User: The target is a PBECR2 nuclease fold domain-containing protein from Clostridium.

Target sequence: MGKTSEYMKIGTLTKEIATLKNFKYPGKVYAAPGVLKHIQKHKDKFSKTISNNLLSTMENILNDPDYVGCAPDKEGTSLELIKRIGDNMLLAIQFDTIDNYIYVASLYPITEAKLDNRLNSKRIVKV

Starting binder: MVTKKQIEEYKEEVYRRLSKFLTSDQKKLLELWLRYAERKALKGGKVSFKEFKKRFIKALKEFLVFLDDETKEKVKKVLKELEKEV

The predicted pose of the binder on its target:
């Protein structure tokens, strides 16, 4: 199963960041061509700096997030990593329990109101 | 039928012709898309080198989404040249 051989390695999720929201699987994070294309098709929602430096942006969010969260129904197998890069950019990652790797599910901006609501509800924590 | 050597040499040539227009991130994306385009071109079994190149270029055009308008036009020009060379 060389599935990740055709994917882009974004970086490595540290145990320190993973444990903030009980994510069980620190390790290498990958993005498939399809998700990268999907993210870039919505580049009108990003700054030009982000769209021209997509891979570096994802790596920076992964290595140095400002907030870490998890959707309530995906505890243990997903994380939401948020970094202010102009907008508050959310990198969603998940663990594939069948093929045993961490993948990028999406990248998108969230509003200040949504960030504040998630902080107040404890869905996200400040790093 | 297309050989592994033909595929690798073609990918190297395509990389050489396109990479000069690209940022570091875009070069990494190109490397990924060359592998992706190869897989798409070989889907369904063995093909001639000519048919491989046609399918490969078609899949490689998806890479344009990562480029701004100026760079996209330069890359499109090279892709048209590659199509004529098939």
């Amino acid at each position: 199963m060389g599935k990740t051989s055709e994917y882009m390695k974004i970086g490595t999720l540290t145990k320190e960041i993973a444990t903030l929201k009980n994510f069980k699987y620190p390790g290498k994070v990958y993005a498939a061509p399809g998700v990268l294309k999907h993210i870039q098709k919505h580049k009108d929602k990003f700054s030009k700096t982000i769209s021209n430096n997509l891979l570096s942006t994802m790596e920076n969010i992964l290595n140095d997030p400002d907030y870490v969260g998890c959707a309530p129904d995906k505890e243990g197998t997903s994380l939401e990593l948020i970094k202010r890069i102009g907008d508050n950019m959310l990198l969603a990652i998940q663990f594939d329990t069948i093929d045993n790797y961490i993948y990028v599910a999406s990248l998108y901006p969230i509003t200040e109101a949504k960030l504040d609501n998630r902080l107040n509800s404890k869905r996200i924590v400040k790093v | 039928m297309v050989t592994k050597k033909q595929i690798e040499e073609y990918k190297e040539e395509v990389y050489r012709r396109l990479s000069k227009f690209l940022t570091s991130d875009q070069k990494k994306l190109l490397e990924l898309w060359l592998r992706y385009a190869e897989r798409k071109a070989l889907k369904g079994g063995k093909v001639s080198f000519k048919e491989f190149k046609k399918r490969f270029i078609k899949a490689l055009k998806e890479f344009l989404v990562f480029l701004d308008d100026e760079t996209k036009e330069k890359v499109k020009k090279v892709l048209k040249e590659l199509e004529k060379e098939v």

Expert: Every structure and binding effect described here is computed, not measured.

User: Does the L32F candidate gain or lose affinity compared with the starting binder?

Expert: It gains predicted affinity. Leu32, on the binder's second helix, rests against target Tyr7, Met8 and Pro33. Phenylalanine keeps these neighbours and also reaches Glu6 and Leu36, so its larger ring probably fills this mostly nonpolar patch better. Binder Arg39 adds a hydrogen bond to the Glu6 backbone. This candidate becomes the parent sequence.

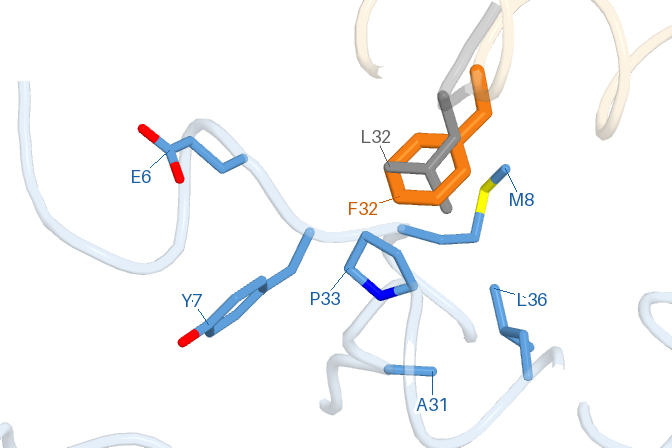
L32F, with the old side chain gray, the new one orange, and target residues, including Tyr7, Met8, Pro33 and Leu36, blue. Here and below, any dashes link polar atoms that lie close in one sampled model; the text goes by what most predictions agree on, which may be fewer bonds.

User: What happens to binding if I introduce V65G and F66L?

Expert: Predicted binding drops sharply. On the binder's third helix, Val65 lies against target Lys37, Gln40 and Lys41, and its backbone hydrogen-bonds to Lys43. Glycine only grazes Gln40. Leu66 keeps phenylalanine's contacts with target Leu36, Lys37 and Gln40. Losing valine's packing and destabilizing the helix are plausible causes, but neither swap is isolated here.

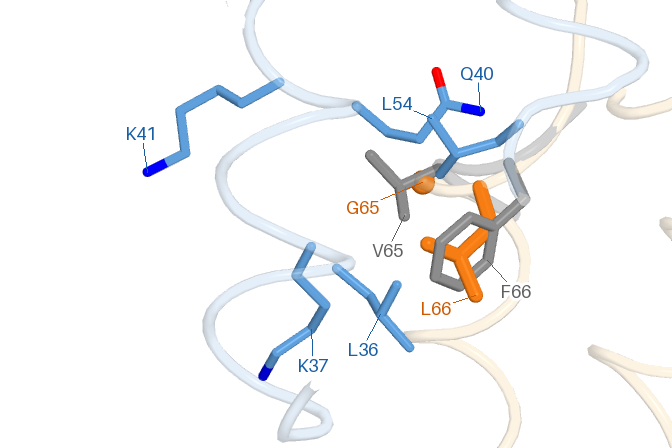
V65G and F66L beside target Leu36, Lys37, Gln40 and Lys41.

User: Does K28R with F66L weaken or strengthen the association?

Expert: It weakens it in the model. Arg28, on the second helix, keeps lysine's contact with target Leu55 and adds a salt bridge to Glu59. With Leu66 beside it, however, binder Val65 loses its hold on target Gln40 and Lys43, which may outweigh the new bridge.

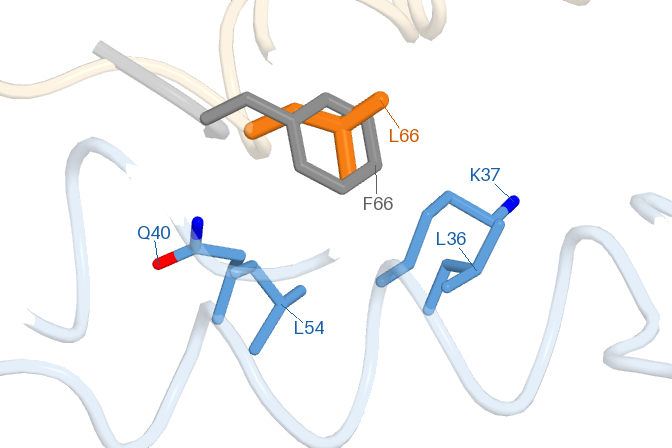
F66L near target Leu36, Lys37, Gln40 and Leu54.

User: Is affinity gained or lost with L29W and R39K?

Expert: Much of the predicted affinity is lost. Both swaps are on the second helix. Leu29 touches target Leu55, and tryptophan extends to Met8, Leu36 and Leu54. Lys39 still touches target Glu6 but lacks arginine's salt bridge and hydrogen bond, and binder Phe32 slips off Glu6. Crowding by tryptophan, the lost bonds, or both could be responsible.

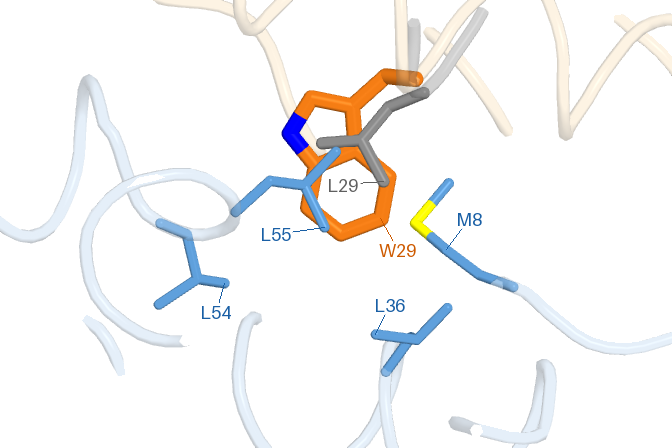
L29W among target Met8, Leu36, Leu54 and Leu55.

User: Suppose I introduce D25L and V65G. How does binding respond?

Expert: Computed binding falls steeply, and the binder shifts on the target. Asp25, on the second helix, hydrogen-bonds to the backbone of target Leu54, Leu55 and Ser56, and to the serine's side chain. Leucine touches Leu55 and Ser56 but cannot make those bonds. Gly65 again gives up valine's packing, so two separate footholds probably suffer.

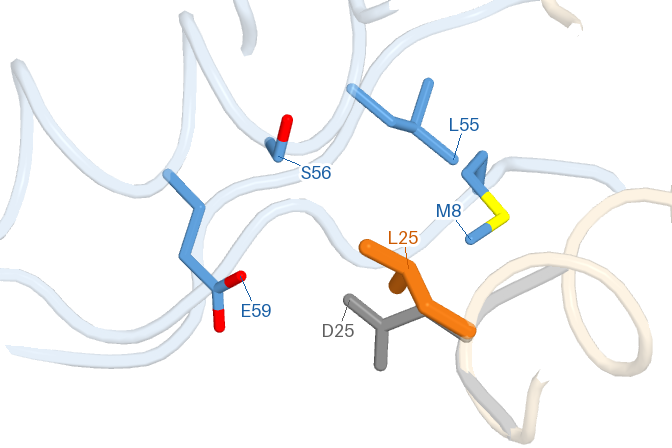
D25L near target Leu55 and Ser56, with the old binder laid onto the new pose.

User: Do L29Y and F32K strengthen or weaken the association?

Expert: They are predicted to weaken it greatly. The model cannot place this candidate reliably, so its contacts are unknown. Replacing the nonpolar side chains that face target Leu55, Met8 and Pro33 with a bulkier tyrosine and a charged lysine likely suits that surface poorly.

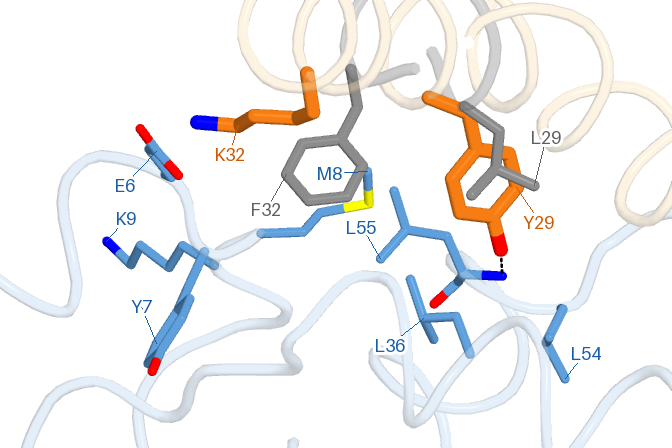
L29Y and F32K with target Tyr7, Met8, Leu36 and Leu55.

User: Does K28R alone gain or lose affinity against the parent sequence?

Expert: Neither; predicted affinity is about the same. Arginine again touches target Leu55 and pairs with Glu59. Such a bridge may gain little because both charges are already well solvated by water. The parent sequence keeps Lys28.

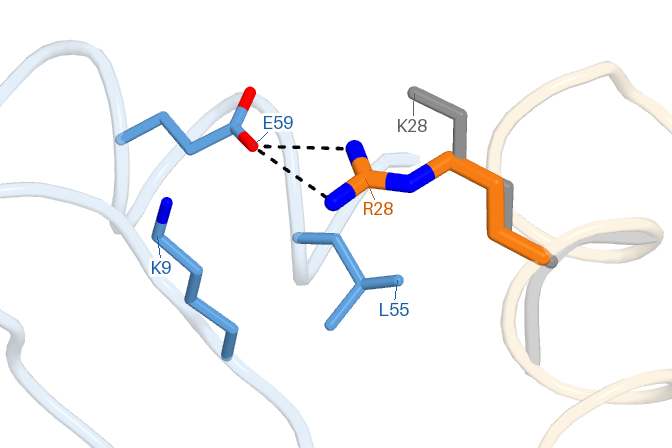
K28R beside target Leu55 and Glu59.

User: And what happens to binding with F66L alone?

Expert: Predicted binding decreases. Leucine still meets target Leu36, Lys37 and Gln40, and adds a backbone hydrogen bond to Gln40, but binder Val65 again loses Gln40 and Lys43. A flat ring seems to seat this end of the helix better. This swap is enough to explain the decline when it accompanies K28R.

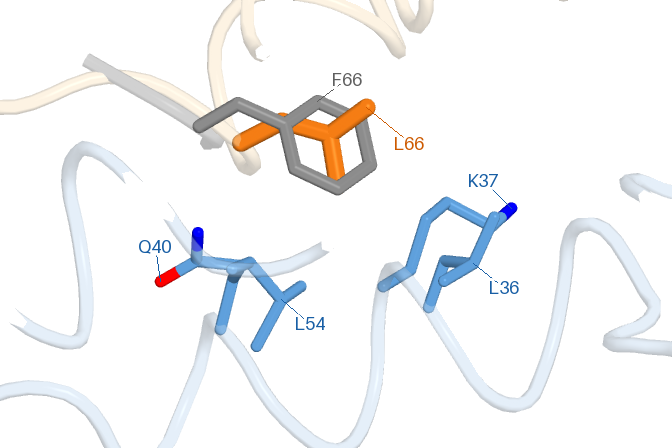
F66L facing target Leu36, Lys37 and Gln40.

User: Does the candidate with K28L and L67W associate more weakly or more strongly?

Expert: Far more weakly, by prediction. Leu28 only brushes target Met8 and Leu55, whereas lysine's long chain rests on Leu55. Trp67, in the loop after the third helix, keeps leucine's backbone hydrogen bond to target Lys43 without adding packing. Binder Phe32 and Arg39 loosen around target Glu6, but the contacts don't reveal which swap matters more.

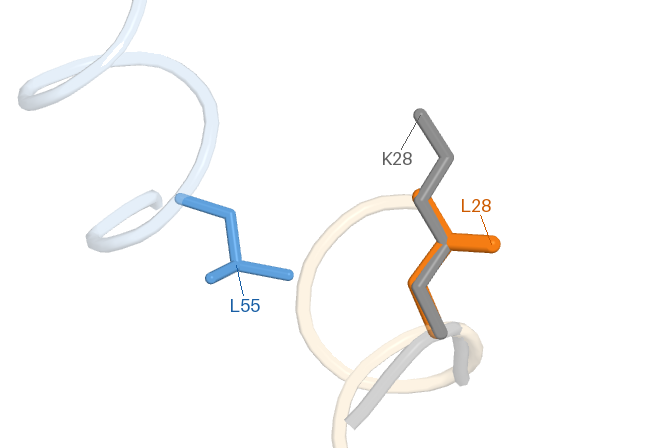
K28L next to target Leu55.

User: Do D25A and V65I bring a gain or a loss of affinity?

Expert: A predicted loss. Ala25 has no lasting contact with the target, giving up aspartate's hydrogen bonds. Ile65 retains target Lys37, Gln40 and Lys43 but leaves Lys41. The missing aspartate is the likelier cause, although the swaps come together.

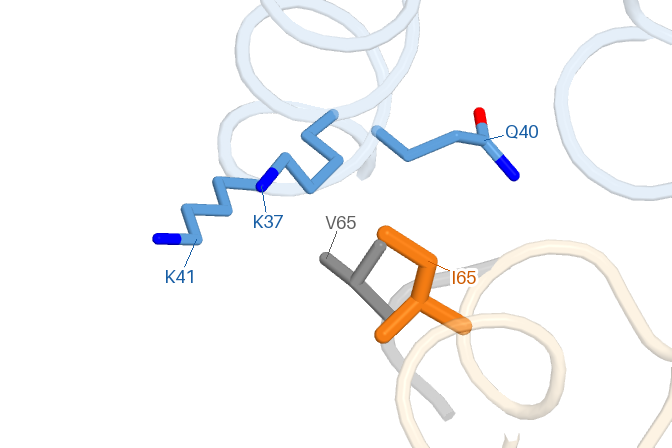
V65I against target Lys37, Gln40 and Lys41.

User: If I make Y36F and D68E, what happens to binding?

Expert: It is expected to decrease. Phe36, on the second helix, touches target Pro33 as tyrosine does. In the loop, Asp68 hardly reaches target Lys43, while the longer glutamate forms a salt bridge with it. These contacts look favorable and don't explain the decline.

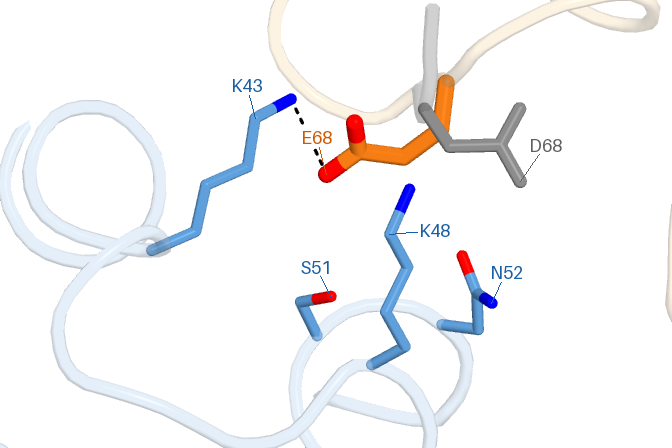
D68E near target Lys43, Lys48 and Asn52.

User: Does D69K weaken or strengthen the association?

Expert: Neither, as far as the model can tell. Position 69, on the binder's fourth helix, makes no persistent target contact as aspartate or lysine, which is probably why reversing its charge matters little. The swap is not kept.

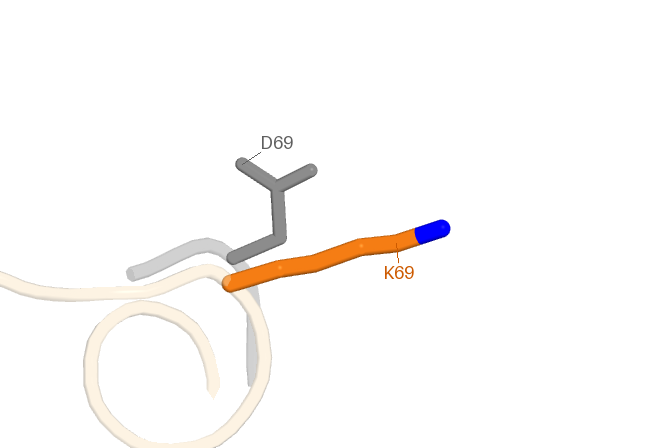
D69K, with no target residue close enough to be drawn.

User: Does a candidate carrying Y36F and F66H gain or lose affinity?

Expert: Neither; computed affinity is roughly conserved. Phe36 stays on target Pro33. His66 keeps target Leu36 and Gln40, gives up Lys37, and hydrogen-bonds to Gln40. A compact ring with a polar partner may be a fair substitute for phenylalanine, and the hydroxyl of binder Tyr36 appears dispensable here. The parent sequence is unchanged.

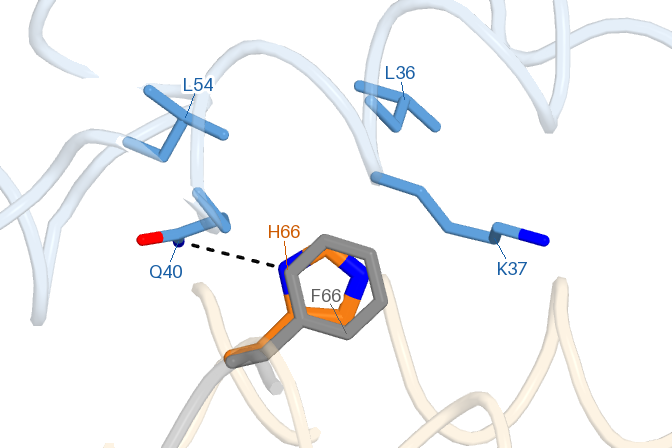
F66H beside target Leu36, Lys37 and Gln40.

User: What does binding do when F32M accompanies Y36F?

Expert: It decreases in the prediction. Met32 covers target Tyr7, Met8, Pro33 and Leu36 but misses Glu6. Binder Phe36 no longer holds steadily to Pro33, and Arg39 loses its bond to the Glu6 backbone. Flexible methionine may support this region less well than a rigid ring, though Y36F could contribute.

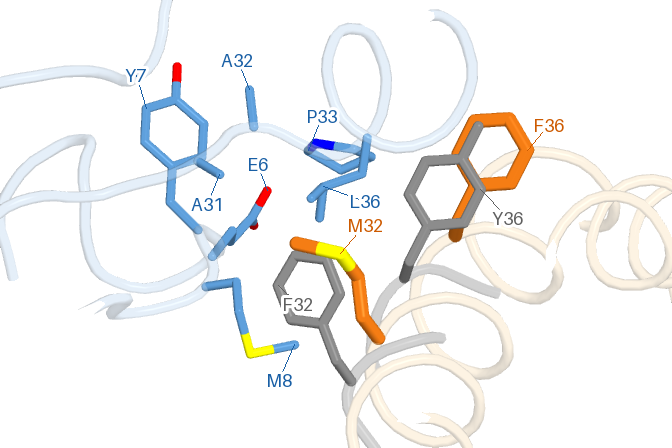
F32M and Y36F around target Glu6, Tyr7, Met8 and Pro33.

User: Is the association stronger or weaker with K28R and F66R?

Expert: Much weaker in the model, which finds no trustworthy arrangement for the complex. Since K28R alone changes little, suspicion falls on Arg66. It would put a long, positive side chain where phenylalanine meets nonpolar target Leu36 and positive Lys37.

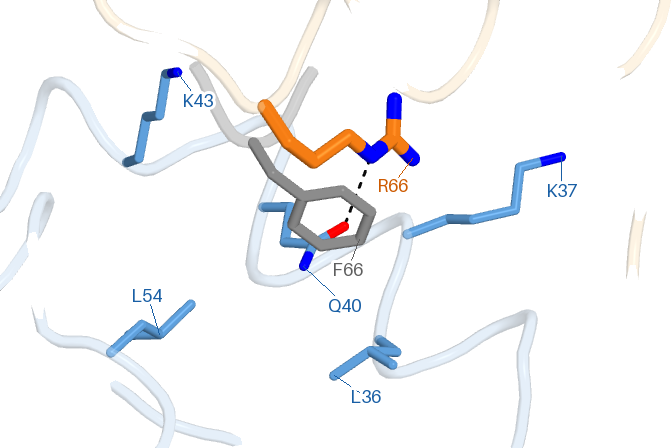
F66R with target Leu36, Lys37, Gln40 and Lys43.

User: Does D25L on its own gain or lose affinity?

Expert: It loses a great deal of predicted affinity. Leucine merely skims target Asn53 and Leu55, and aspartate's hydrogen bonds vanish. Binder Thr23 also lets go of the target's Asn52 backbone, and Lys28 leaves Leu55. Aspartate's carboxylate probably caps the exposed backbone amides at the start of a target helix, which a nonpolar side chain cannot do.

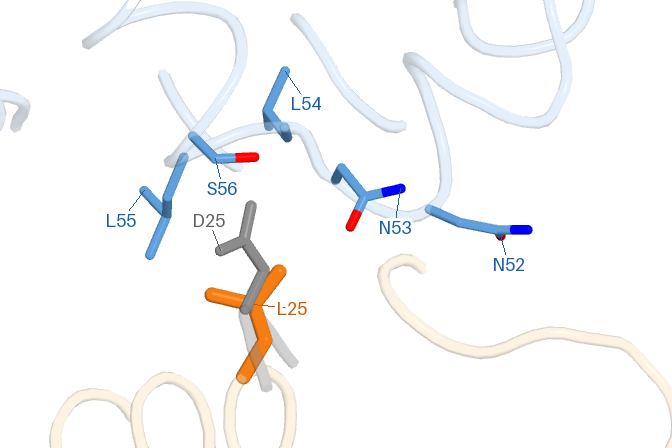
D25L by target Asn53, Leu54, Leu55 and Ser56.

User: I'm considering F66Y. What happens to binding?

Expert: Modelled binding decreases sharply. Tyrosine keeps phenylalanine's contacts and hydrogen-bonds to the backbone of target Lys37. Yet binder Val65 loses Lys37, Phe32 loses target Glu6, and Thr23 loses target Asn52. Making room for the hydroxyl may displace the binder, suggesting little spare depth here.

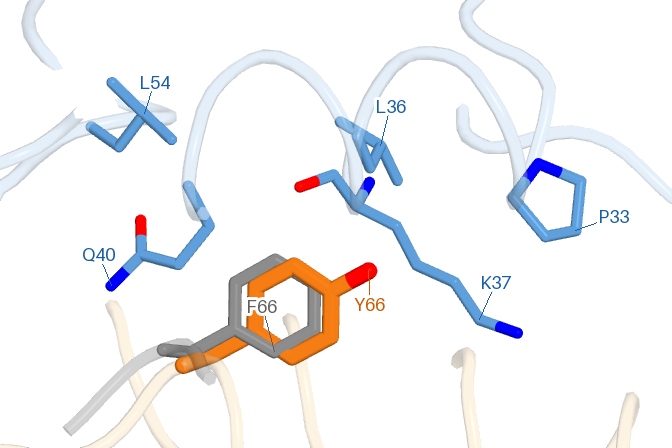
F66Y among target Pro33, Leu36, Lys37 and Gln40.

User: Would F66E weaken or strengthen the association?

Expert: It is predicted to weaken it severely. Glutamate has only marginal contact with target Leu36, Gln40 and Leu54, and forms no salt bridge with Lys37. Binder contacts with target Glu6 and Asn52 suffer too. A charge seems a poor replacement for the ring's packing, even with a lysine nearby.

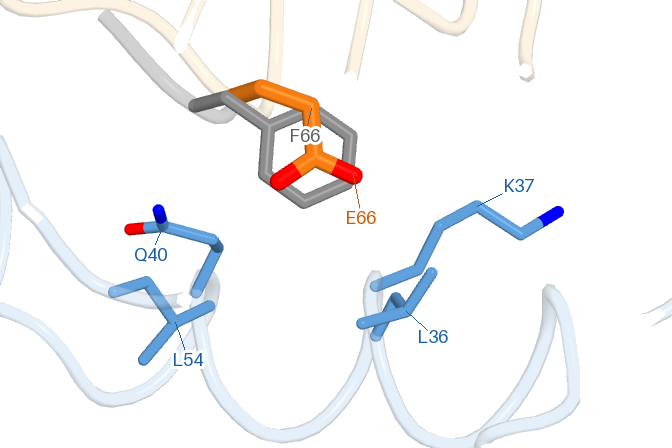
F66E near target Leu36, Lys37, Gln40 and Leu54.

User: Does the T23N and K28R candidate gain or lose affinity against the parent sequence?

Expert: It gains predicted affinity. Asn23, in the loop before the second helix, hydrogen-bonds to the backbone of target Asn52, as threonine does. Arg28 adds its bridge to target Glu59, and binder Phe66 now reaches target Leu54. K28R alone makes little difference, so the gain may come from asparagine or from the pairing; the contacts don't settle which. Both swaps are carried forward.

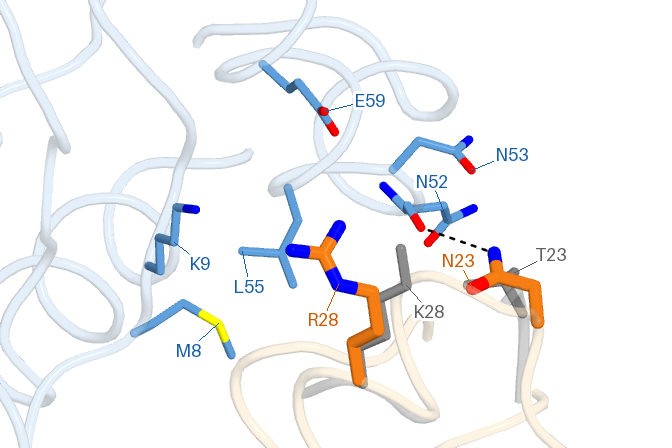
T23N and K28R with target Asn52, Leu55 and Glu59.

User: Which design comes out best overall?

Expert: The one combining T23N, K28R and L32F. Its interface is modelled with confidence, and it is predicted to bind far better than the starting binder.

Its sequence: MVTKKQIEEYKEEVYRRLSKFLNSDQKRLLEFWLRYAERKALKGGKVSFKEFKKRFIKALKEFLVFLDDETKEKVKKVLKELEKEV

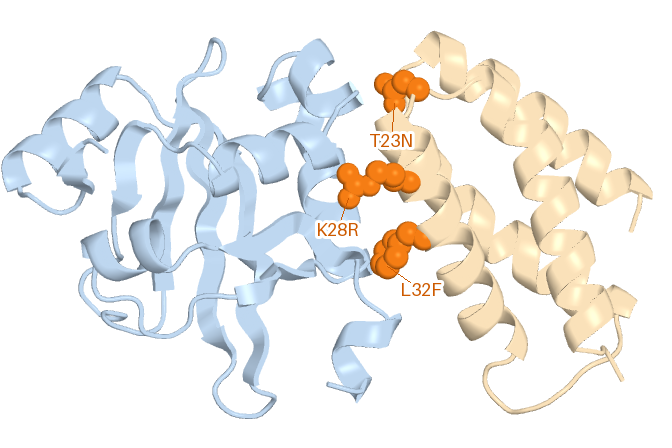
The whole final complex, with the target pale blue, the binder pale orange and the side chains that differ from the start as orange spheres.

User: What does this target want from a binder?

Expert: The predictions favor a polar anchor and well-fitted rings. Binder position 25 needs aspartate's hydrogen bonds to the target's Leu54 to Ser56 stretch. Position 32 does best with phenylalanine against target Tyr7, Met8, Pro33 and Leu36. Position 66 suits a compact ring against target Leu36 and Gln40: phenylalanine, or possibly histidine.

Around these, the favored binder pairs Asn23 with Arg28, facing target Asn52 and Glu59. It also keeps Leu29 on target Leu55, Arg39 on Glu6, and Val65 along Lys37 to Lys41, though those positions change only alongside other swaps.

The predictions argue against nonpolar residues at binder position 25 and against leucine, tyrosine or a charge at 66. With less certainty, they disfavor glycine at 65, bulky aromatics at 29 and lysine at 32. An added salt bridge or hydrogen bond does not by itself promise better predicted binding, especially if established contacts loosen.